Design review of a minibinder against a universal stress protein

This site on a universal stress protein poses two chemical problems at once: a strand offers backbone groups that need hydrogen-bond partners, while the helices and loops around it present nonpolar side chains that need shielding from water.

Target sequence: MYRHILIATDGSFLASRGVAHGVQLAKALNAKVTLLTVSERFHAFSLEAEQLEETASSFKEHVAKEASKTLEEAAKVAADAGVEASPIHREDDEPYQAIVRTAEGRGCDLIVMASHGRGGVSAMFLGSETLKVLSHSKLPVLVVR

Starting binder, 63 residues: QLEIEIYRTEDGLVVLVVSLEDEDGGPVEIEFAFRSDEAADEFLRQFSREDLEELAKLIAEQQ

This is the structural model for those sequences.
């Protein structure tokens, strides 16, 4: 039944564990994957118009380069496991919005998210982004620590 | 060796914890979070105990 898994990643070591676990889940289910990375938007409050345009362009190039690197690394994990994956980059200051919208727009039926774990009560702590996703989506979330 | 626990958070969410203890390695713990009891029930109609055990074993092999 679960056929299309969304894996959110920010390129960190913790997120790389999320990619690894999510790909193994997809492999076990014979499901395809959407790999999503979300970047913050450019904000400038005190720059001149010409300087603002140049600075925004440079920021977007940097963001695109970082996103490509993150997605290429995650896609390699999926390819090595024989899992079909489609990379997507979104810009949003609130990652849960991008996650929910992308999952809905692509017909994903399960979400994988990494969350900083704690000893002792880690199963009771879901992290703020995971809580926001669950507040705005009916999809199950695999929480990777 | 396989244990499945379900509990509710203070926020009213449902968490399914699948634990597999490996004699030679550390334990494997997989967490699924759900918006509601209904979402968790729907998930469990799709995943049998055997399915969850196979998933836990695959993840253990990655560690």
């Amino acid at each position: 039944m679960y056929r299309h898994i969304l894996i959110a990643t920010d390129g960190s070591f913790l997120a790389s564990r999320g990619v690894a676990h999510g790909v193994q889940l997809a492999k076990a289910l014979n499901a395809k994957v959407t790999l999503l990375t979300v970047s913050e938007r450019f904000h400038a409050f005190s720059l001149e118009a010409e300087q603002l345009e140049e600075t925004a362009s440079s920021f977007k190039e940097h963001v695109a380069k970082e996103a490509s690197k993150t997605l290429e690394e995650a896609a390699k994990v999926a390819a090595d496991a024989g899992v079909e994956a489609s990379p997507i980059h979104r810009e949003d200051d609130e990652p849960y919005q991008a996650i929910v919208r992308t999952a809905e727009g692509r017909g994903c039926d399960l979400i994988v998210m990494a969350s900083h774990g704690r000893g002792g009560v880690s199963a009771m702590f879901l992290g703020s982004e995971t809580l926001k996703v669950l507040s705005h989506s009916k999809l199950p979330v695999l929480v990777v620590r | 060796q396989l244990e499945i626990e379900i509990y509710r958070t203070e926020d009213g969410l449902v968490v399914l914890v699948v634990s597999l203890e490996d004699e030679d390695g550390g334990p494997v713990e997989i967490e699924f979070a759900f918006r509601s009891d209904e979402a968790a029930d729907e998930f469990l109609r799709q995943f049998s105990r055997e399915d969850l055990e196979e998933l836990a074993k695959l993840i253990a092999e990655q560690q």

Nothing here has been assayed; all structures and effects on binding are model predictions.

Initially, Glu31 and Ala33 in the binder's third strand pair with the backbone of target Val143 and Val141. The binder's first two strands meet target Met124 and Leu126, and its two helices cover target Tyr2 and Leu25. All mutations are in the binder, and each mutant is built on the running best.

The first mutant changes phenylalanine 32 to tryptophan, arginine 35 to lysine and glutamine 46 to methionine, for a large predicted loss. The original residues touch target Leu142, Lys138 and Tyr2, respectively. The mutant has no reliable placement, so crowding by tryptophan is only a possible cause.

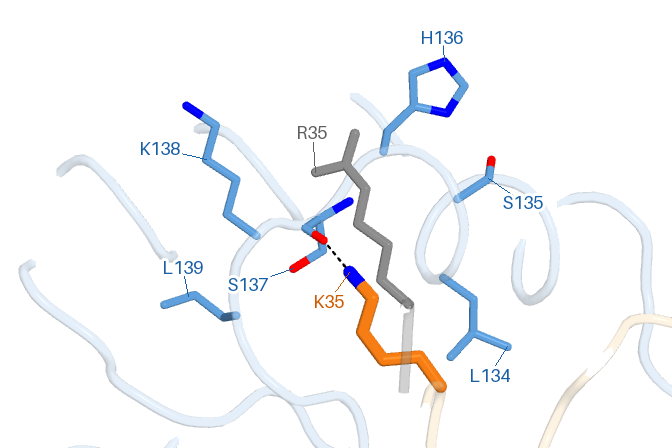
Arginine 35 to lysine near target Ser135 and Lys138, with the old side chain gray, the new one orange and target residues blue. Each close-up shows one of several predicted models, with close polar atoms joined by dashes; the text counts only contacts that most of the models share.

With isoleucine 30 to valine and glutamine 62 to asparagine, predicted affinity decreases. Either residue at strand position 30 only grazes target Leu142. Asn62, in the second helix, adds a hydrogen bond to target Gln24, while binder Tyr7 loses target Ala123. These contacts do not clearly explain the decrease.

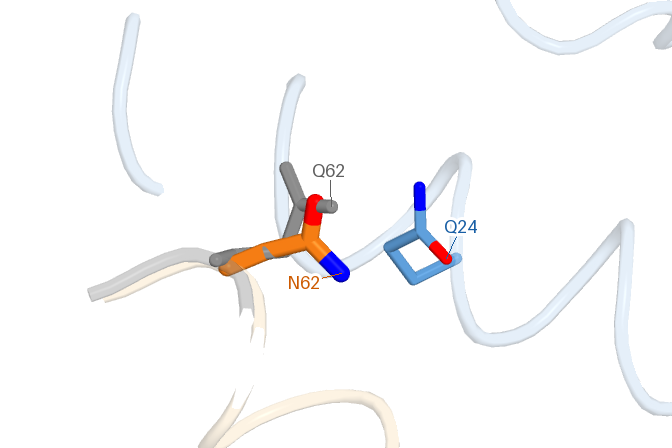
Glutamine 62 to asparagine beside target Gln24.

Combining glutamate 31 to arginine, phenylalanine 34 to serine, glutamine 46 to proline and glutamine 62 to lysine is strongly disfavored by the calculation. No dependable complex emerges. Like charges replace the salt bridge to target Arg145, the ring covering target Pro140 disappears, and proline may disrupt the first helix.

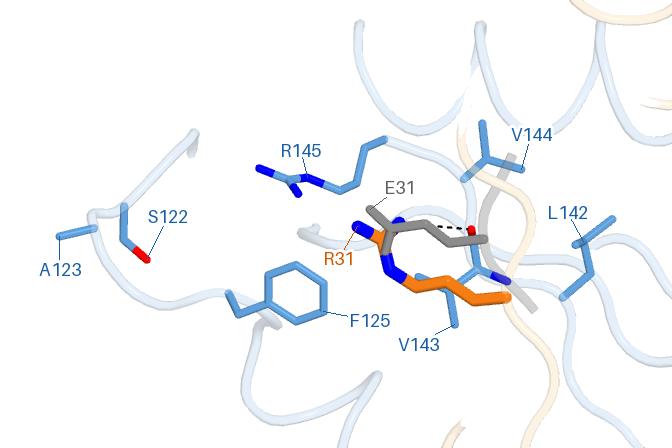
Glutamate 31 to arginine near target Val143 and Arg145.

Changing phenylalanine 32 to leucine and phenylalanine 34 to leucine is predicted to diminish binding sharply. The two strand rings lie against target Leu142 and Pro140, and without them the binder's position is uncertain. Nonpolar character alone seems insufficient at one or both positions.

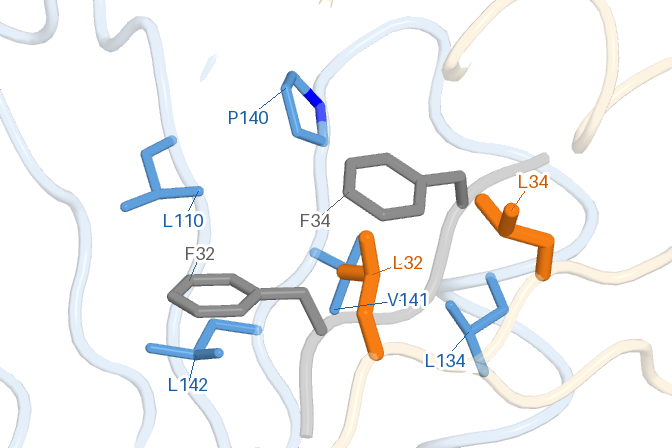
Phenylalanines 32 and 34 to leucine, with target Pro140 and Leu142.

Alanine 33 to proline with isoleucine 59 to threonine brings a large predicted loss and no trustworthy complex. Proline lacks the amide hydrogen used in strand pairing, which probably disturbs the link to target Val141. Threonine also offers less nonpolar surface where the second helix meets target His21.

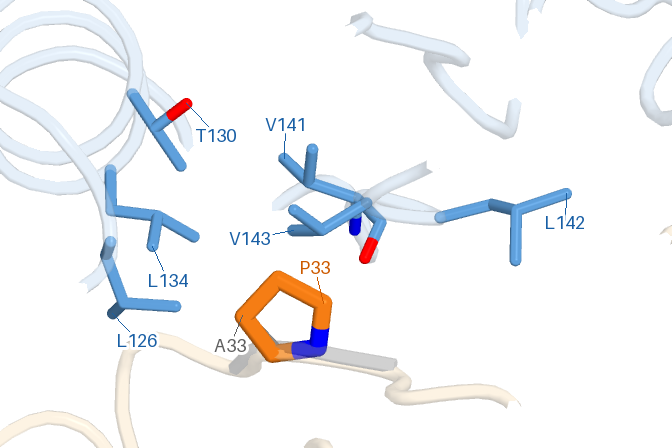
Alanine 33 to proline, overlaid on the earlier pose, near target Leu126 and Val141.

Aspartate 11 to glutamine with leucine 13 to proline gives a predicted gain. Where aspartate only brushes target Leu131, the longer, neutral loop residue lies against target Phe125, Leu126 and Leu131 and hydrogen-bonds to the Leu126 backbone. Pro13, in the second strand, keeps target Leu126 and Leu134 and adds Leu131. Fuller coverage of this greasy patch plausibly helps, and both mutations enter the running best.

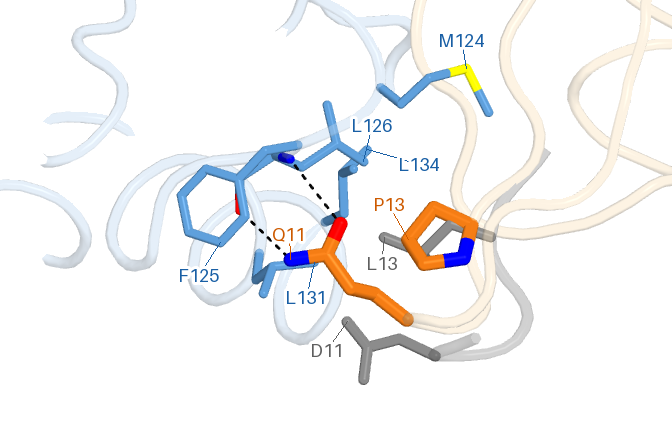
Leucine 13 to proline and aspartate 11 to glutamine, with target Phe125, Leu126 and Leu131.

Tyrosine 7 to valine with proline 13 to alanine leaves predicted affinity essentially unchanged. Val7, in the first strand, sits more firmly on target Met124, but Ala13 loosens contact with the target's leucines and binder Gln11 loses its packing against target Leu126. These effects may cancel, and neither mutation is kept.

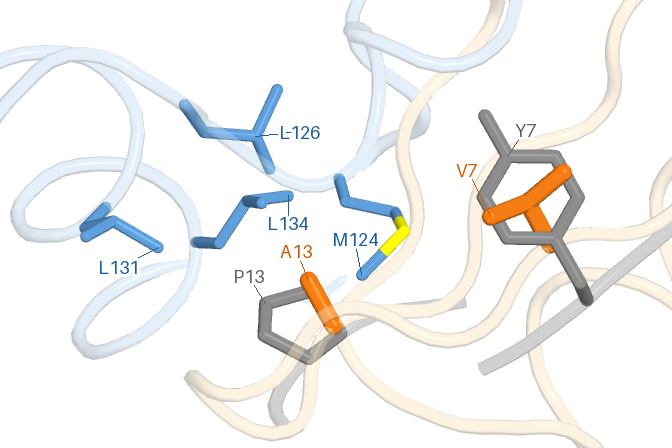
Proline 13 to alanine and tyrosine 7 to valine, with target Met124, Leu126 and Leu134.

The next mutant carries glutamine 11 to glycine, phenylalanine 32 to isoleucine, arginine 35 to leucine and phenylalanine 43 to valine, and predicted affinity decreases steeply. The binder cannot be placed reliably. Smaller side chains probably give up packing at target Leu126, Leu142, Tyr2 and Pro140 together.

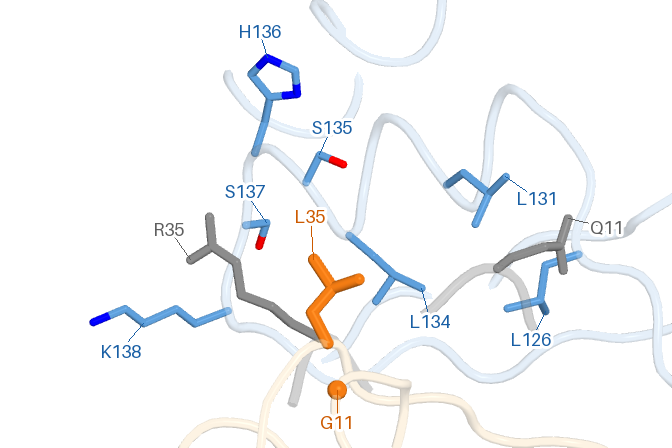
Arginine 35 to leucine and glutamine 11 to glycine, overlaid on the earlier pose, with target Leu126 and Lys138.

Alanine 33 to methionine, alanine 39 to aspartate, glutamine 46 to phenylalanine and phenylalanine 47 to tryptophan together cause a large predicted loss. Every side chain grows, which might crowd target Leu126 at position 33, or target Tyr2 and Leu29 at position 47. The complex is too uncertain to tell.

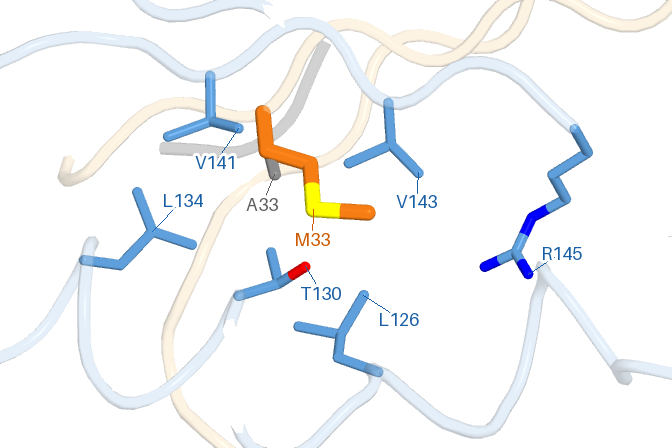
Alanine 33 to methionine among target Leu126, Leu134 and Val141.

Glutamate 31 to glycine plus leucine 55 to glutamine is heavily disfavored by the calculation, with no settled binding mode. Glycine removes the salt bridge to target Arg145 and may loosen the strand, while glutamine puts a polar group where the second helix covers target Leu25.

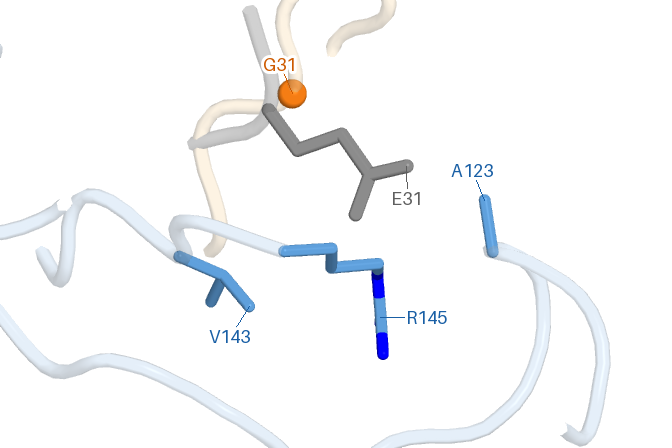
Glutamate 31 to glycine, overlaid on the earlier pose, near target Val143 and Arg145.

With tyrosine 7 to phenylalanine, glutamine 46 to glutamate and leucine 55 to lysine, predicted affinity decreases greatly. No credible complex forms. Burying lysine against target Leu25 is likely costly, and glutamate may forfeit the hydrogen bond to the backbone of target Met1.

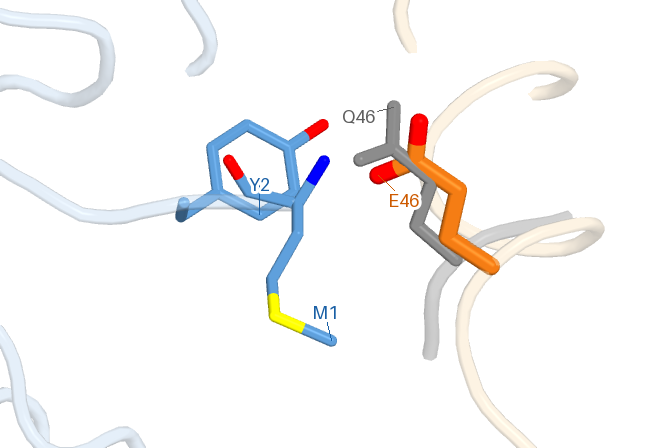
Glutamine 46 to glutamate, overlaid on the earlier pose, beside target Met1 and Tyr2.

Arginine 35 to alanine, glutamate 54 to arginine and leucine 55 to phenylalanine are together predicted to boost binding. In the second helix, Phe55 keeps target Leu25 and reaches Gln24 and Leu142. Arg54 rests on target Ala28 and hydrogen-bonds to its backbone, where glutamate has no lasting contact. These additions apparently outweigh the backbone hydrogen bonds to target Leu134 and Ser135 that loop position 35 gives up. This mutant becomes the running best.

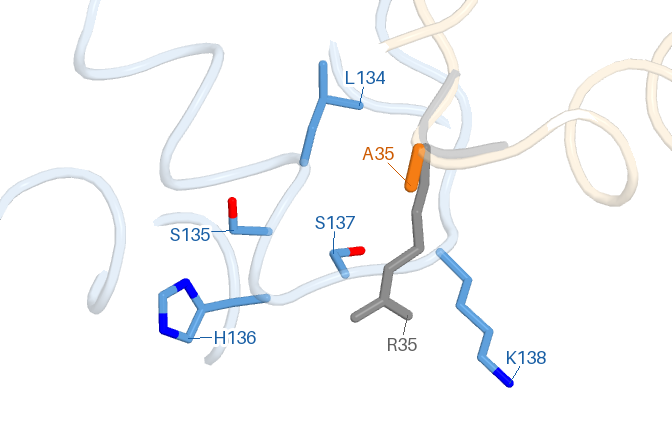
Arginine 35 to alanine beside target Leu134 through Lys138.

Isoleucine 30 to tryptophan, glutamate 42 to tryptophan, arginine 54 to isoleucine and phenylalanine 55 to tryptophan produce a large predicted loss, leaving the binder's placement unresolved. Isoleucine's side chain cannot hydrogen-bond to target Ala28, and the indoles at 30 and 55 may compete for room near target Leu142.

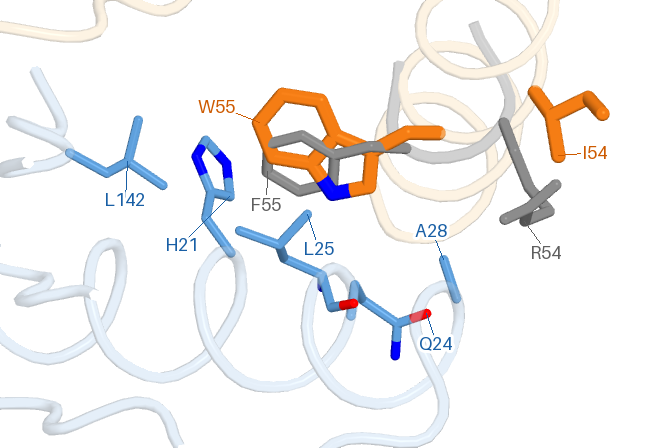
Phenylalanine 55 to tryptophan and arginine 54 to isoleucine, with target Leu25, Ala28 and Leu142.

Glutamate 10 to alanine with arginine 54 to leucine makes no appreciable predicted difference and is not retained. Loop position 10 stays clear of the target, and Leu54 lets go of target Ala28. That contact therefore seems dispensable, which points indirectly to Phe55 or Ala35 in the earlier gain.

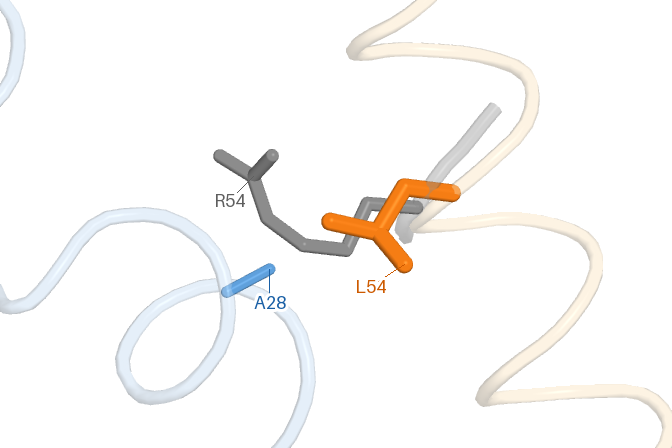
Arginine 54 to leucine beside target Ala28.

A mutant with glutamate 29 to arginine, alanine 39 to asparagine, glutamine 46 to asparagine and aspartate 51 to glutamate is favored by the calculation and becomes the running best. Arg29, in the third strand, newly skims target Ala123 and Met124, while binder Glu31 adds packing against target Arg145. In the helices, Asn46 trades a hydrogen bond for packing at target Met1, and positions 39 and 51 keep their contacts with target Lys138 and Leu29. These small shifts reveal no single cause.

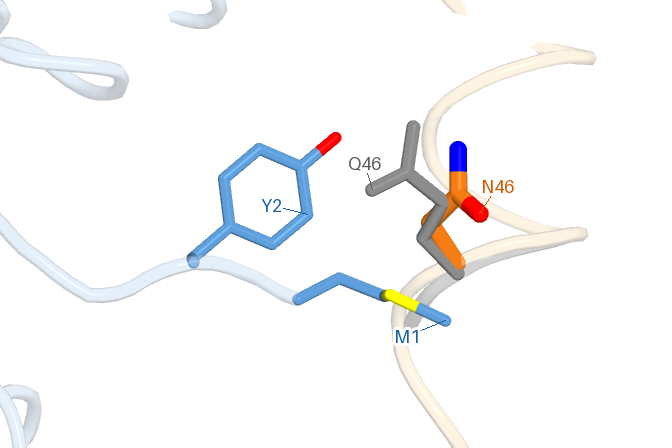
Glutamine 46 to asparagine beside target Met1 and Tyr2.

Glutamate 31 to tryptophan, phenylalanine 32 to methionine and phenylalanine 55 to glutamate are predicted to diminish binding severely. The model finds no convincing arrangement, plausibly because the salt bridge to target Arg145 and both rings on target Leu142 are gone.

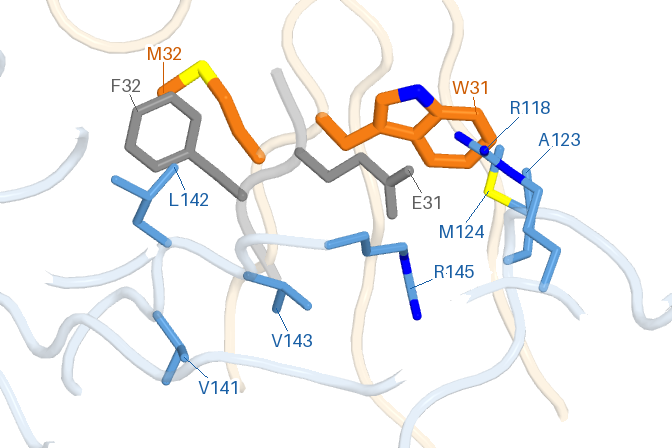
Glutamate 31 to tryptophan and phenylalanine 32 to methionine, overlaid on the earlier pose, with target Leu142 and Arg145.

For tyrosine 7 to glutamine, phenylalanine 43 to leucine and phenylalanine 55 to leucine, the predicted loss is large. Binder Gln7 still meets target Met124, but Leu43 loses target Pro140 and Leu55 retains only target Leu25. Binder Glu51, Leu58 and Ile59 also shed contacts, suggesting that the rings help seat the helices.

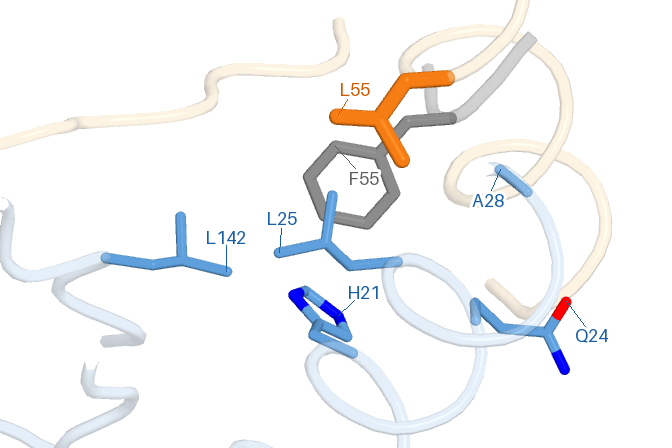
Phenylalanine 55 to leucine among target Gln24, Leu25 and Leu142.

Glutamine 11 to valine, glutamate 31 to isoleucine, phenylalanine 43 to tyrosine and leucine 58 to glutamine are strongly disfavored by the calculation, and the bound geometry is unclear. The mutant probably sacrifices polar links to target Leu126 and Arg145 while bringing polar groups toward target Pro140 and Ala28.

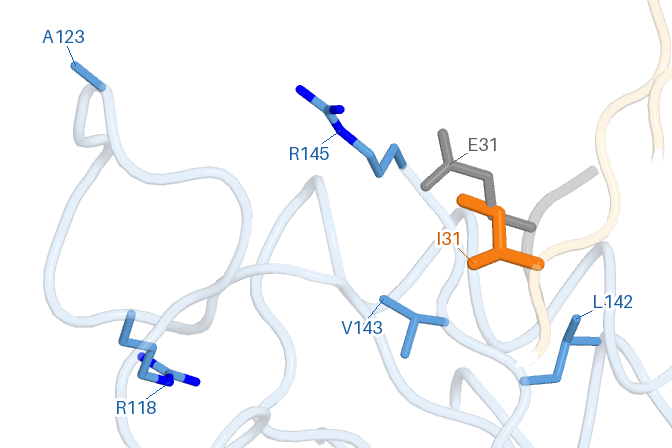
Glutamate 31 to isoleucine near target Val143 and Arg145.

The best design overall carries Gln11, Pro13, Arg29, Ala35, Asn39, Asn46, Glu51, Arg54 and Phe55, for a large predicted gain over the start and a confidently modelled interface.

Final sequence: QLEIEIYRTEQGPVVLVVSLEDEDGGPVRIEFAFASDENADEFLRNFSREELERFAKLIAEQQ

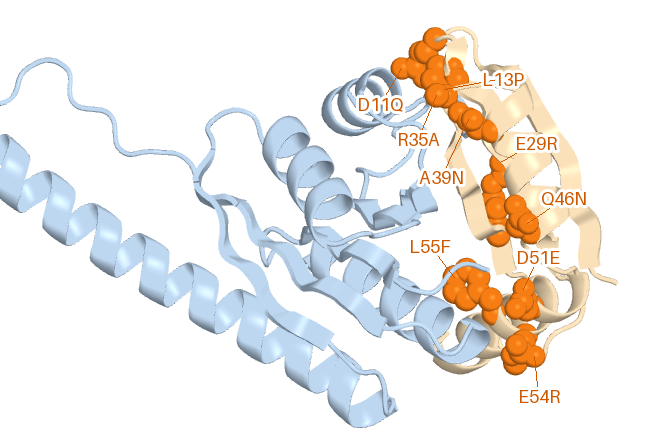
The final complex, with the target pale blue, the binder pale orange and side chains that differ from the start as orange spheres.

The predictions favor a binder strand paired with target Val141 and Val143, bearing glutamate at 31 for target Arg145, a small residue at 33, and phenylalanines at 32 and 34 for target Leu142 and Pro140. On one flank they favor phenylalanines at 43 and 55, covering target Tyr2 and Leu25. On the other they favor binder Gln11 and Pro13 against the patch around target Leu126. Binder positions 7, 13, 35 and 54 appear more forgiving than the central strand.

The calculations argue against proline in the pairing strand, removal of the acid at 31, shrinking or enlarging the central rings, and polar or charged residues at 55. Because every mutant combines mutations, each of these preferences remains an inference.